# Single-residue and combined changes to a nanobody against a salmonid Sushi domain-containing protein

The target is a Sushi domain-containing protein from Salmonidae.

Target sequence: MKEIPLSVIIVLHIWSYGVKAQESGKGCQRPQLDNGFVDPEQNMYQDGMTLTYACDKGLKTPMEGWWGMITCENGRWSDTPLCTASRSCDAPPQVNHATVVQQYQNNFIDGSKVVYKCKRSYIMEGNADVVCLLGEWTSTPTCSHEALRKCRDNEFQCNNRRCIPTIWRCDKDDDCSDNSDEENCEYELPCHPIQVMKM

Starting nanobody, numbered sequentially like the target: EVQLVESGGGLVQAGGSLRLSCAASGSIFGRFLMRWYRQAPGKQRELVASIFSSGRINYVDSVKGRFTISRDNAENTLYLQMNSLKPEDTAVYYCWDLIVDGTIYSYWGQGTQVTVSS

Structure prediction before any mutation:
């Protein structure tokens, strides 16, 4: 009773699974592309497959040239193909407590990238890179003072969003620098439990 | 990763109205452009309406004045109000999101059927 060698079984599984093993990652559906075309043209693309897209005459990709390449990565394209007429954005949006790293530009065409940097002692939330896409700027970051982190359980958040120890509230000293730690003090502890719940 | 689910489709008489909804779940940070597409039987999928995060709106000519795209950021929901419906509006309607977060990502809903009877 000698069975088929295990190595033959493994090889056969690998061979029969060789094409399908690449499907262990999810395939991608044909990407929607207005005003352009893709090659190869398929309804589904296997994981790891690359396609090329090109724009109709007179149109371009937002970042460069007439064409691009994207790769299917576990059910998701590595980028989104777009074809558009060349467009310009207005000046980049101003962001409180931030500056644009580049010095000065007059023109911001589709694909232009600007990089924001928060001022010293400010923490950035969001993406520093902001791109002109389809004539619109992508989302800008925000910059908040590093002291605006969520206060600990034993801290009071001032109106200027600083955190101070709760025991400093209502102590007749302006520890918030905006006097909000001394507001609504009836000199009882804990301060204002009922007023917090008014609806 | 974002998941989009359309609802509100159905059968309606010509001249009637429907409101489509597209609920988004998952990480919607960097949401930049939202669209409705439709695909009639035997035809290619076509753009219907777009709304940018800035609020700029575009419509295809065949629906201008009849359809209104809108959104509710608190509910992460995209809407398409369809009025004065015509049999040629019969299609599967898809919502589509473009997210920009270092890379340009796009996501499709599964679609909702709209059928306008004469």
């Amino acid at each position: 009773m000698k069975e088929i060698p295990l190595s033959v079984i493994i090889v056969l599984h690998i061979w029969s699974y060789g094409v399908k093993a690449q499907e262990s990652g999810k395939g991608c559906q044909r990407p929607q592309l207005d005003n352009g075309f893709v090659d190869p043209e398929q309804n589904m693309y296997q994981d790891g497959m690359t396609l090329t897209y090109a724009c109709d005459k007179g149109l371009k990709t937002p970042m460069e040239g007439w064409w691009g390449m994207i790769t299917c990565e576990n059910g998701r394209w590595s980028d989104t193909p777009l074809c558009t007429a060349s467009r310009s954005c207005d000046a980049p949006p101003q962001v409180n407590h931030a500056t644009v790293v580049q010095q000065y530009q007059n023109n911001f065409i589709d694909g232009s990238k600007v990089v924001y940097k928060c001022k010293r002692s400010y923490i950035m939330e969001g993406n520093a890179d902001v791109v002109c896409l389809l004539g619109e700027w992508t989302s800008t970051p925000t910059c908040s003072h590093e002291a605006l982190r969520k206060c600990r359980d034993n801290e009071f958040q001032c109106n200027n969003r600083r955190c101070i120890p709760t025991i400093w509230r209502c102590d007749k000293d302006d520890d918030c620098s905006d006097n909000s730690d001394e507001e609504n003090c009836e000199y009882e502890l804990p301060c204002h439990p009922i007023q917090v719940m008014k609806m | 990763e974002v998941q989009l689910v359309e609802s509100g489709g159905g059968l309606v008489q010509a001249g009637g109205s429907l409101r489509l909804s597209c609920a988004a779940s998952g990480s919607i940070f960097g949401r930049f452009l939202m669209r409705w597409y439709r695909q009639a039987p035997g035809k290619q999928r076509e753009l219907v309406a777009s709304i940018f995060s800035s609020g700029r709106i575009n419509y295809v000519d065949s629906v201008k004045g009849r359809f209104t795209i809108s959104r509710d950021n608190a509910e992460n929901t995209l809407y398409l109000q369809m009025n004065s419906l015509k049999p040629e509006d019969t299609a599967v309607y898809y919502c589509w999101d473009l997210i920009v977060d270092g890379t340009i990502y796009s996501y499709w809903g599964q679609g909702t059927q709209v059928t306008v009877s004469s």

All structures and binding effects described here are computed, and none has been measured.

Round 1. Ile104Gly, in the binder's CDR3, is predicted to diminish binding sharply. The isoleucine rests against target Thr80 and Leu133, and its backbone hydrogen-bonds to Thr80. The variant has no reliable pose, possibly because glycine removes this nonpolar contact and loosens the loop. The starting design remains the baseline.

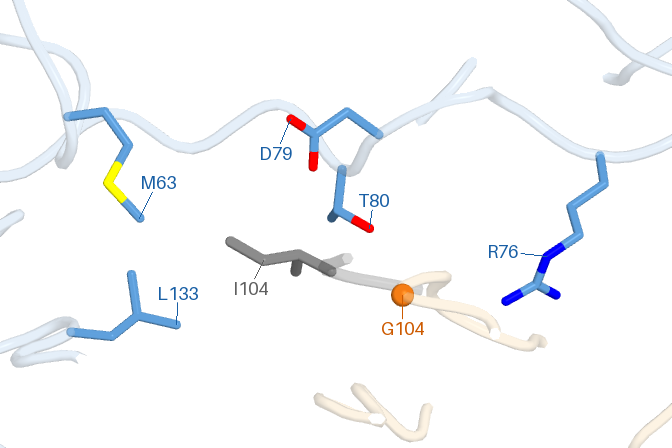
Ile104Gly overlaid on the baseline pose near target Thr80 and Leu133, with the old side chain gray, the new one orange and target residues blue. Each close-up shows one of several predicted models, with close polar atoms joined by dashes; the text counts only contacts that most of the models share.

Round 2. Thr103Ser is predicted to boost binding and enters the baseline. Both residues only graze target Ser78 and Asp79 from CDR3, so the contacts do not explain why removing a methyl group helps.

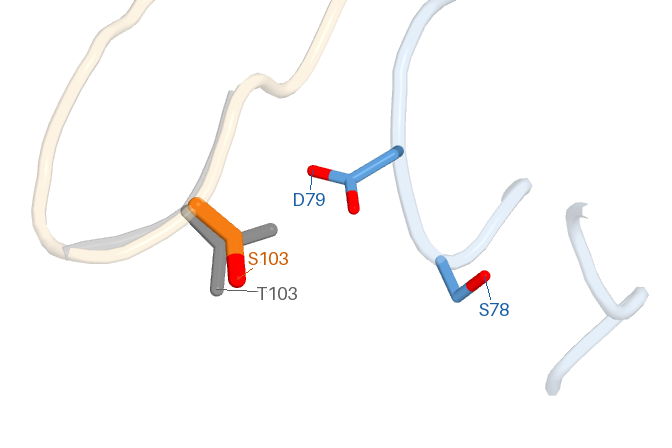
Thr103Ser beside target Ser78 and Asp79.

Round 3. Gly30Pro, in CDR1, leaves predicted binding essentially unchanged and is not kept. Proline turns a faint contact with target Ser139 into a firmer one, while binder Arg35 loses its salt bridge to target Asp34. The two effects may cancel.

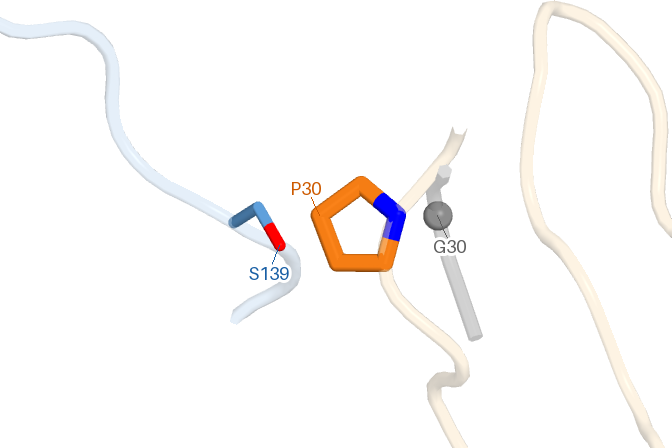
Gly30Pro beside target Ser139.

Round 4. With Phe32Thr, predicted binding diminishes greatly. The CDR1 phenylalanine lies across target Leu133, Glu136 and Thr138. Threonine, smaller and more polar, probably cannot cover that surface, and the variant cannot be placed with confidence.

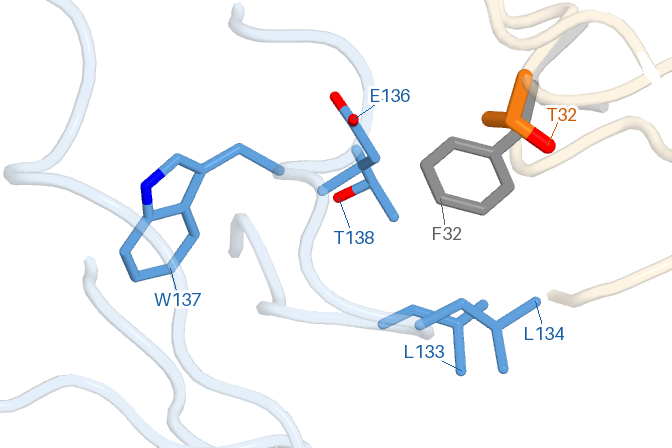
Phe32Thr overlaid on the baseline pose near target Leu133, Glu136 and Thr138.

Round 5. Arg35His/Phe52Thr/Ile104Ser is predicted to diminish binding severely. The changes remove the arginine that pairs with target Asp34, the CDR2 ring that meets target Leu134 and Glu136, and the isoleucine against target Thr80 and Leu133. No dependable pose results, and the loss cannot be assigned to one change.

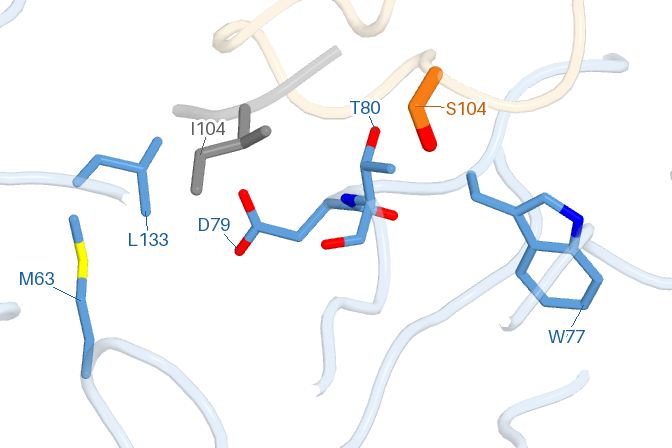
Ile104Ser overlaid on the baseline pose near target Asp79, Thr80 and Leu133.

Round 6. Ile104Phe is predicted to diminish binding. The baseline's backbone hydrogen bonds to target Asp79 and Thr80 survive, and the ring adds side-chain contact with target Pro62, Asp79 and Leu82. Wider contact thus brings no benefit, perhaps because the site suits isoleucine's shape better than a bulky, flat ring.

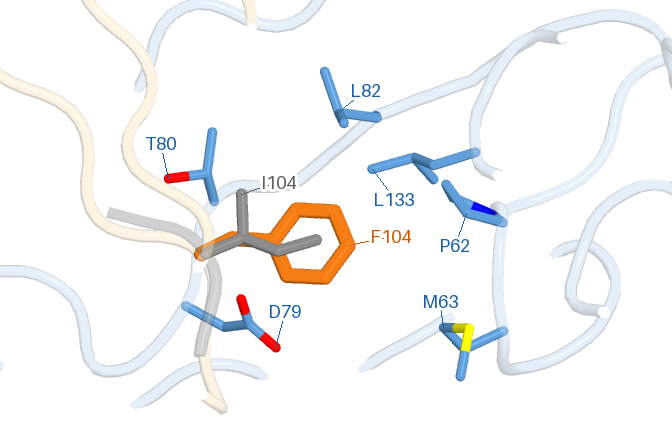
Ile104Phe among target Pro62, Asp79, Thr80, Leu82 and Leu133.

Round 7. A large drop in predicted binding follows Arg31Lys/Ile104Val. Binder Arg31 only brushes target Ser139, and lysine preserves its charge, whereas valine shortens the side chain that reaches target Thr80 and Leu133. Valine is the likelier cause, but it is not tested alone and the variant's pose is uncertain.

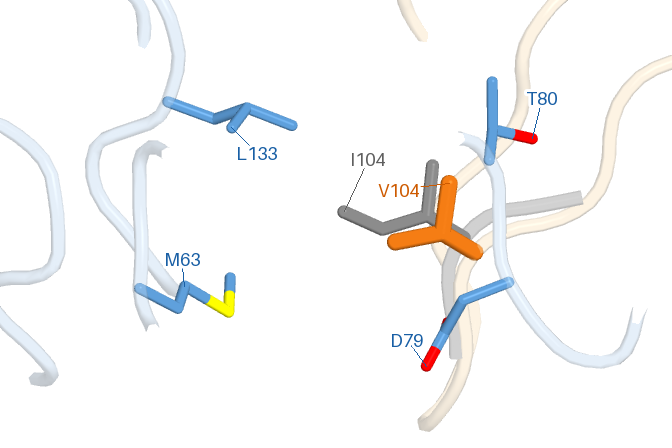
Ile104Val overlaid on the baseline pose near target Thr80 and Leu133.

Round 8. Gly30Gln makes no appreciable difference to predicted binding and is set aside. Like proline, glutamine sits more closely against target Ser139. Target Asp34 meanwhile loses its salt bridge with binder Arg35 and its hydrogen bond with binder Tyr37, which may offset the added contact.

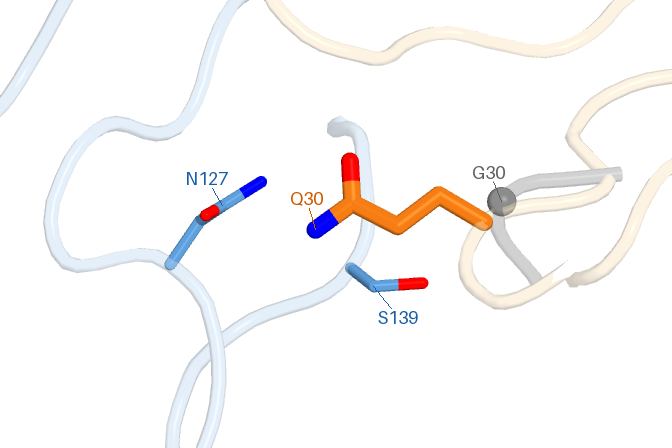
Gly30Gln near target Asn127 and Ser139.

Round 9. Phe32Asp/Ser54Glu/Tyr105Pro is predicted to diminish binding greatly, and yields no trustworthy pose. In the baseline, binder Phe32 and Ser54 both meet target Glu136, the serine through a hydrogen bond, so acids at these positions would plausibly be repelled. Proline also removes the tyrosine lying against target Arg76 and constrains CDR3. These effects cannot be separated.

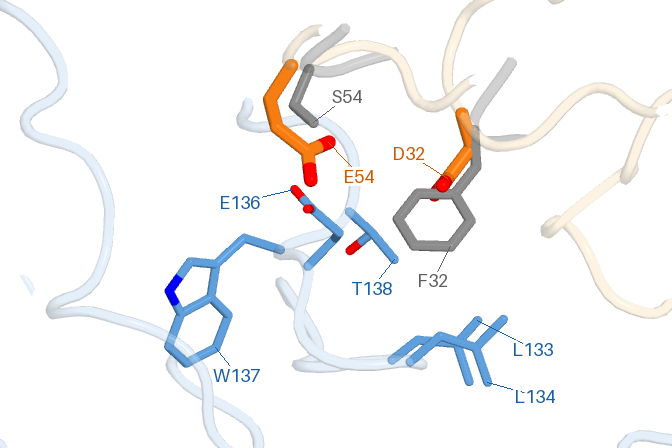
Phe32Asp/Ser54Glu overlaid on the baseline pose near target Leu133, Glu136 and Thr138.

Round 10. Predicted binding diminishes with Tyr105Arg. The tyrosine's contact with target Arg76 gives way to a marginal one with target Thr80, and neighboring binder Ile104 no longer nestles against Thr80. A positive charge near Arg76 may be repelled and unsettle the loop.

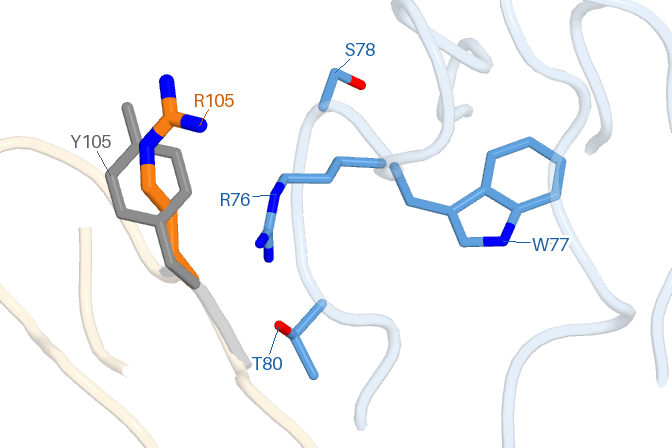
Tyr105Arg near target Arg76 and Thr80.

Round 11. Arg56Ser, in CDR2, is also predicted to diminish binding. The arginine lies along target Glu136, forms a salt bridge with it and hydrogen-bonds to the backbone of target Leu134. Serine offers only a hydrogen bond to Glu136, and binder Arg35 and Tyr37 lose their bonds to target Asp34. The arginine's interactions appear to outweigh its closeness to the like-charged target Arg87.

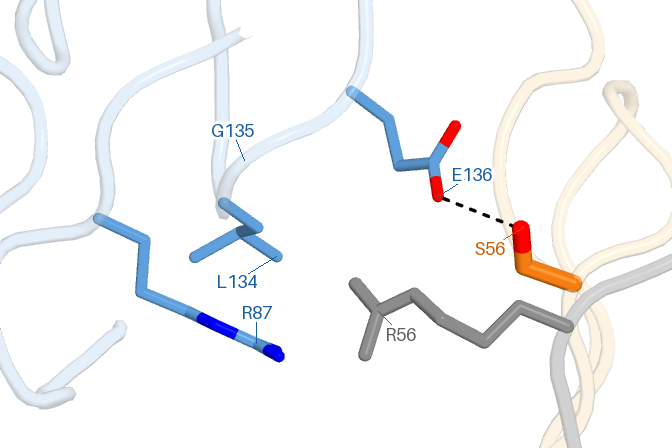
Arg56Ser near target Arg87, Leu134 and Glu136.

Round 12. Phe52Lys/Ser54Arg/Ile104Lys is predicted to diminish binding markedly. Positive charge near target Glu136 could be attractive, but the lysines replace nonpolar side chains against target Leu134 and Leu133, and arginine is much larger than the hydrogen-bonding serine. Without a credible pose, any of the three could be responsible.

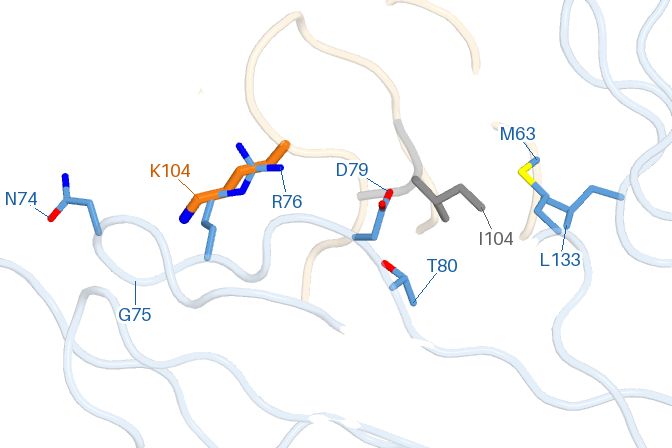
Ile104Lys overlaid on the baseline pose near target Arg76, Asp79, Thr80 and Leu133.

Round 13. For Phe32Met/Gly102Glu, predicted binding diminishes steeply and no pose is well supported. Methionine is nonpolar but lacks the ring that spans target Leu133, Glu136 and Thr138. Binder Gly102 hardly reaches target Asn127, yet its flexibility may matter to CDR3, so neither change can be singled out.

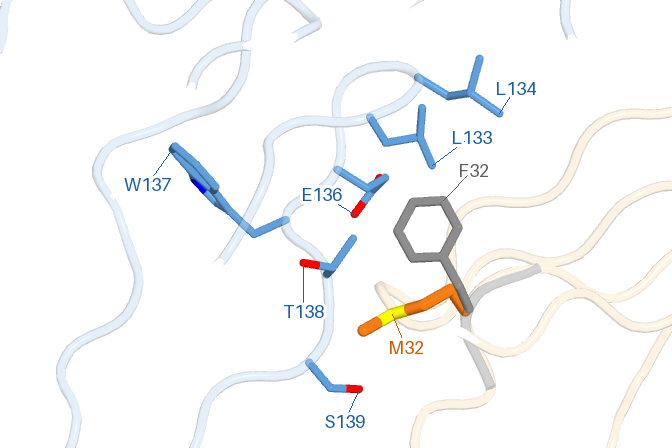
Phe32Met overlaid on the baseline pose near target Leu133, Glu136 and Thr138.

Round 14. Asp101His/Ile104Leu/Tyr105Leu is predicted to diminish binding substantially, with no convincing pose. Binder Asp101 only skims target Asn127, while the leucines alter the branching against target Thr80 and Leu133 and remove the ring beside target Arg76. Together the changes may reshape CDR3.

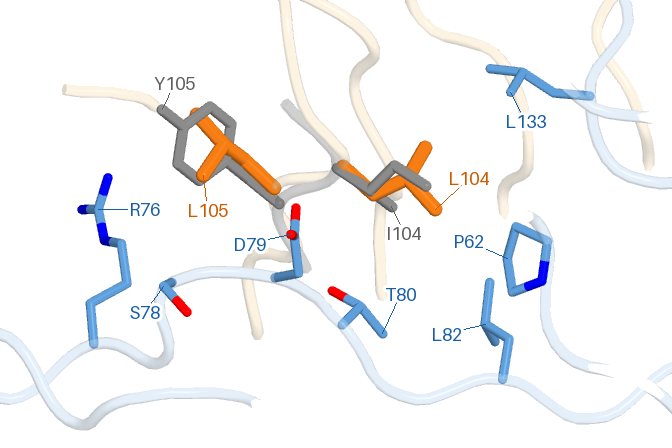
Ile104Leu/Tyr105Leu near target Arg76, Thr80 and Leu133.

Round 15. Gly30Pro/Tyr105Asn is predicted to boost binding, and both changes join the baseline. Proline here barely reaches target Ser139. The small, neutral asparagine makes only light contact with target Arg76 and Thr80, but the backbone of binder Ser106 gains a hydrogen bond to Arg76. Since Gly30Pro alone is neutral in round 3, the gain probably comes from asparagine or from the pairing. The tyrosine ring is evidently dispensable.

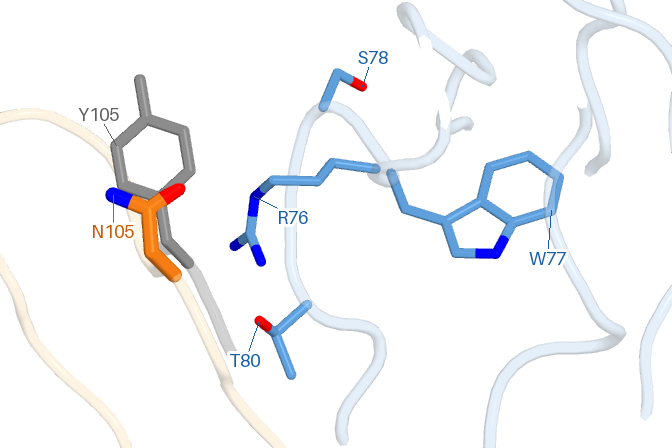
Tyr105Asn near target Arg76 and Thr80.

Round 16. Leu98Gly/Tyr107Trp is predicted to diminish binding heavily. Glycine removes a CDR3 side chain that touches target Thr80, and tryptophan enlarges the ring against target Arg76. A cavity, crowding or both may be at fault, but the pose is too uncertain to tell.

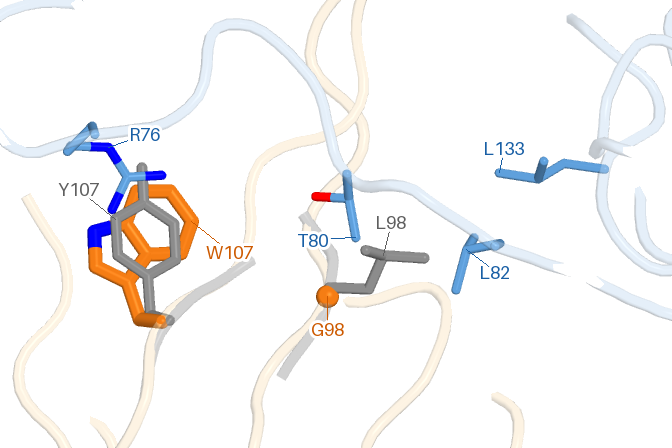
Leu98Gly/Tyr107Trp overlaid on the baseline pose near target Arg76 and Thr80.

Round 17. Arg31Ile/Ser53Ala/Ile99Val, one change in each CDR, is predicted to boost binding and becomes the baseline. None of these positions contacts the target consistently, before or after. An indirect effect on loop shape is possible, but the contacts offer no explanation and no single change can be credited.

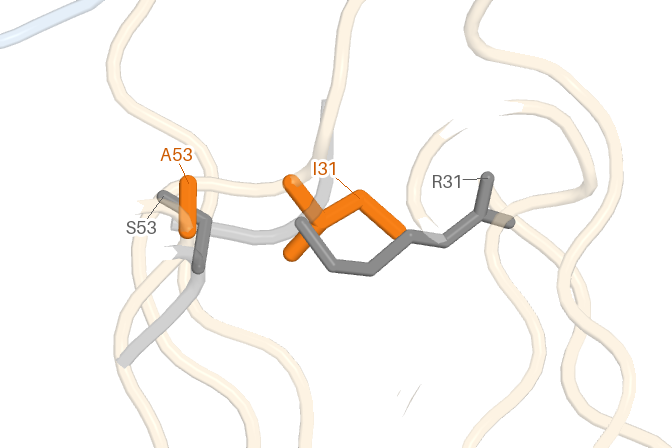
Arg31Ile/Ser53Ala, with no target residue close enough to be drawn.

Round 18. Phe32Tyr/Phe52Trp/Ser54Lys is predicted to diminish binding sharply, leaving no reliable pose. All three original residues meet target Glu136, with the rings also against target Leu133 and Leu134. Each replacement is larger, so the site may become crowded even though both positions that held rings stay aromatic.

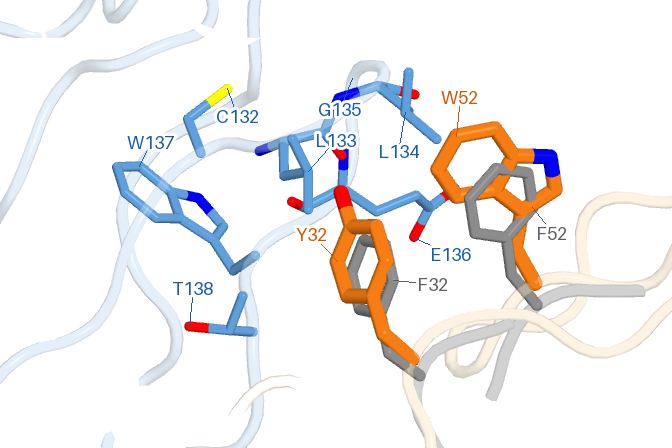
Phe32Tyr/Phe52Trp overlaid on the baseline pose near target Leu133, Leu134, Glu136 and Thr138.

The best design is the round 17 baseline, which carries Gly30Pro/Arg31Ile/Ser53Ala/Ile99Val/Thr103Ser/Tyr105Asn. It is predicted to bind far better than the start, and its interface is modelled with moderate confidence.

Final sequence: EVQLVESGGGLVQAGGSLRLSCAASGSIFPIFLMRWYRQAPGKQRELVASIFASGRINYVDSVKGRFTISRDNAENTLYLQMNSLKPEDTAVYYCWDLVVDGSINSYWGQGTQVTVSS

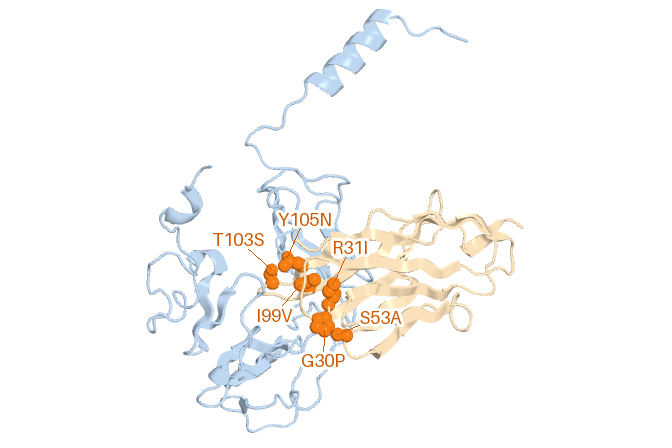
The final complex, with the target pale blue, the binder pale orange and side chains that differ from the start as orange spheres.

Against this target, the predictions favor preserving the central contacts and varying the positions around them. Single changes support three binder residues most directly: Ile104, whose branched nonpolar side chain meets target Pro62, Thr80 and Leu133 while its backbone bonds to Asp79 and Thr80; Phe32, a ring over target Leu133, Glu136 and Thr138; and Arg56, a long, positive partner for target Glu136.

Binder Phe52 and a small, hydrogen-bonding Ser54 near target Glu136 also appear worth keeping, as do Leu98 against target Thr80 and Tyr107 against target Arg76, though these are altered only in combinations. Binder Arg35 and Tyr37 bond to target Asp34, but those bonds can lapse with little net predicted cost.

The favored changes lie at the margins, including serine at binder position 103 and neutral asparagine at 105. The predictions argue against shrinking or enlarging Ile104, replacing Phe32, shortening Arg56 to serine or placing arginine near target Arg76, and, less certainly, against adding acids or bulk around target Glu136.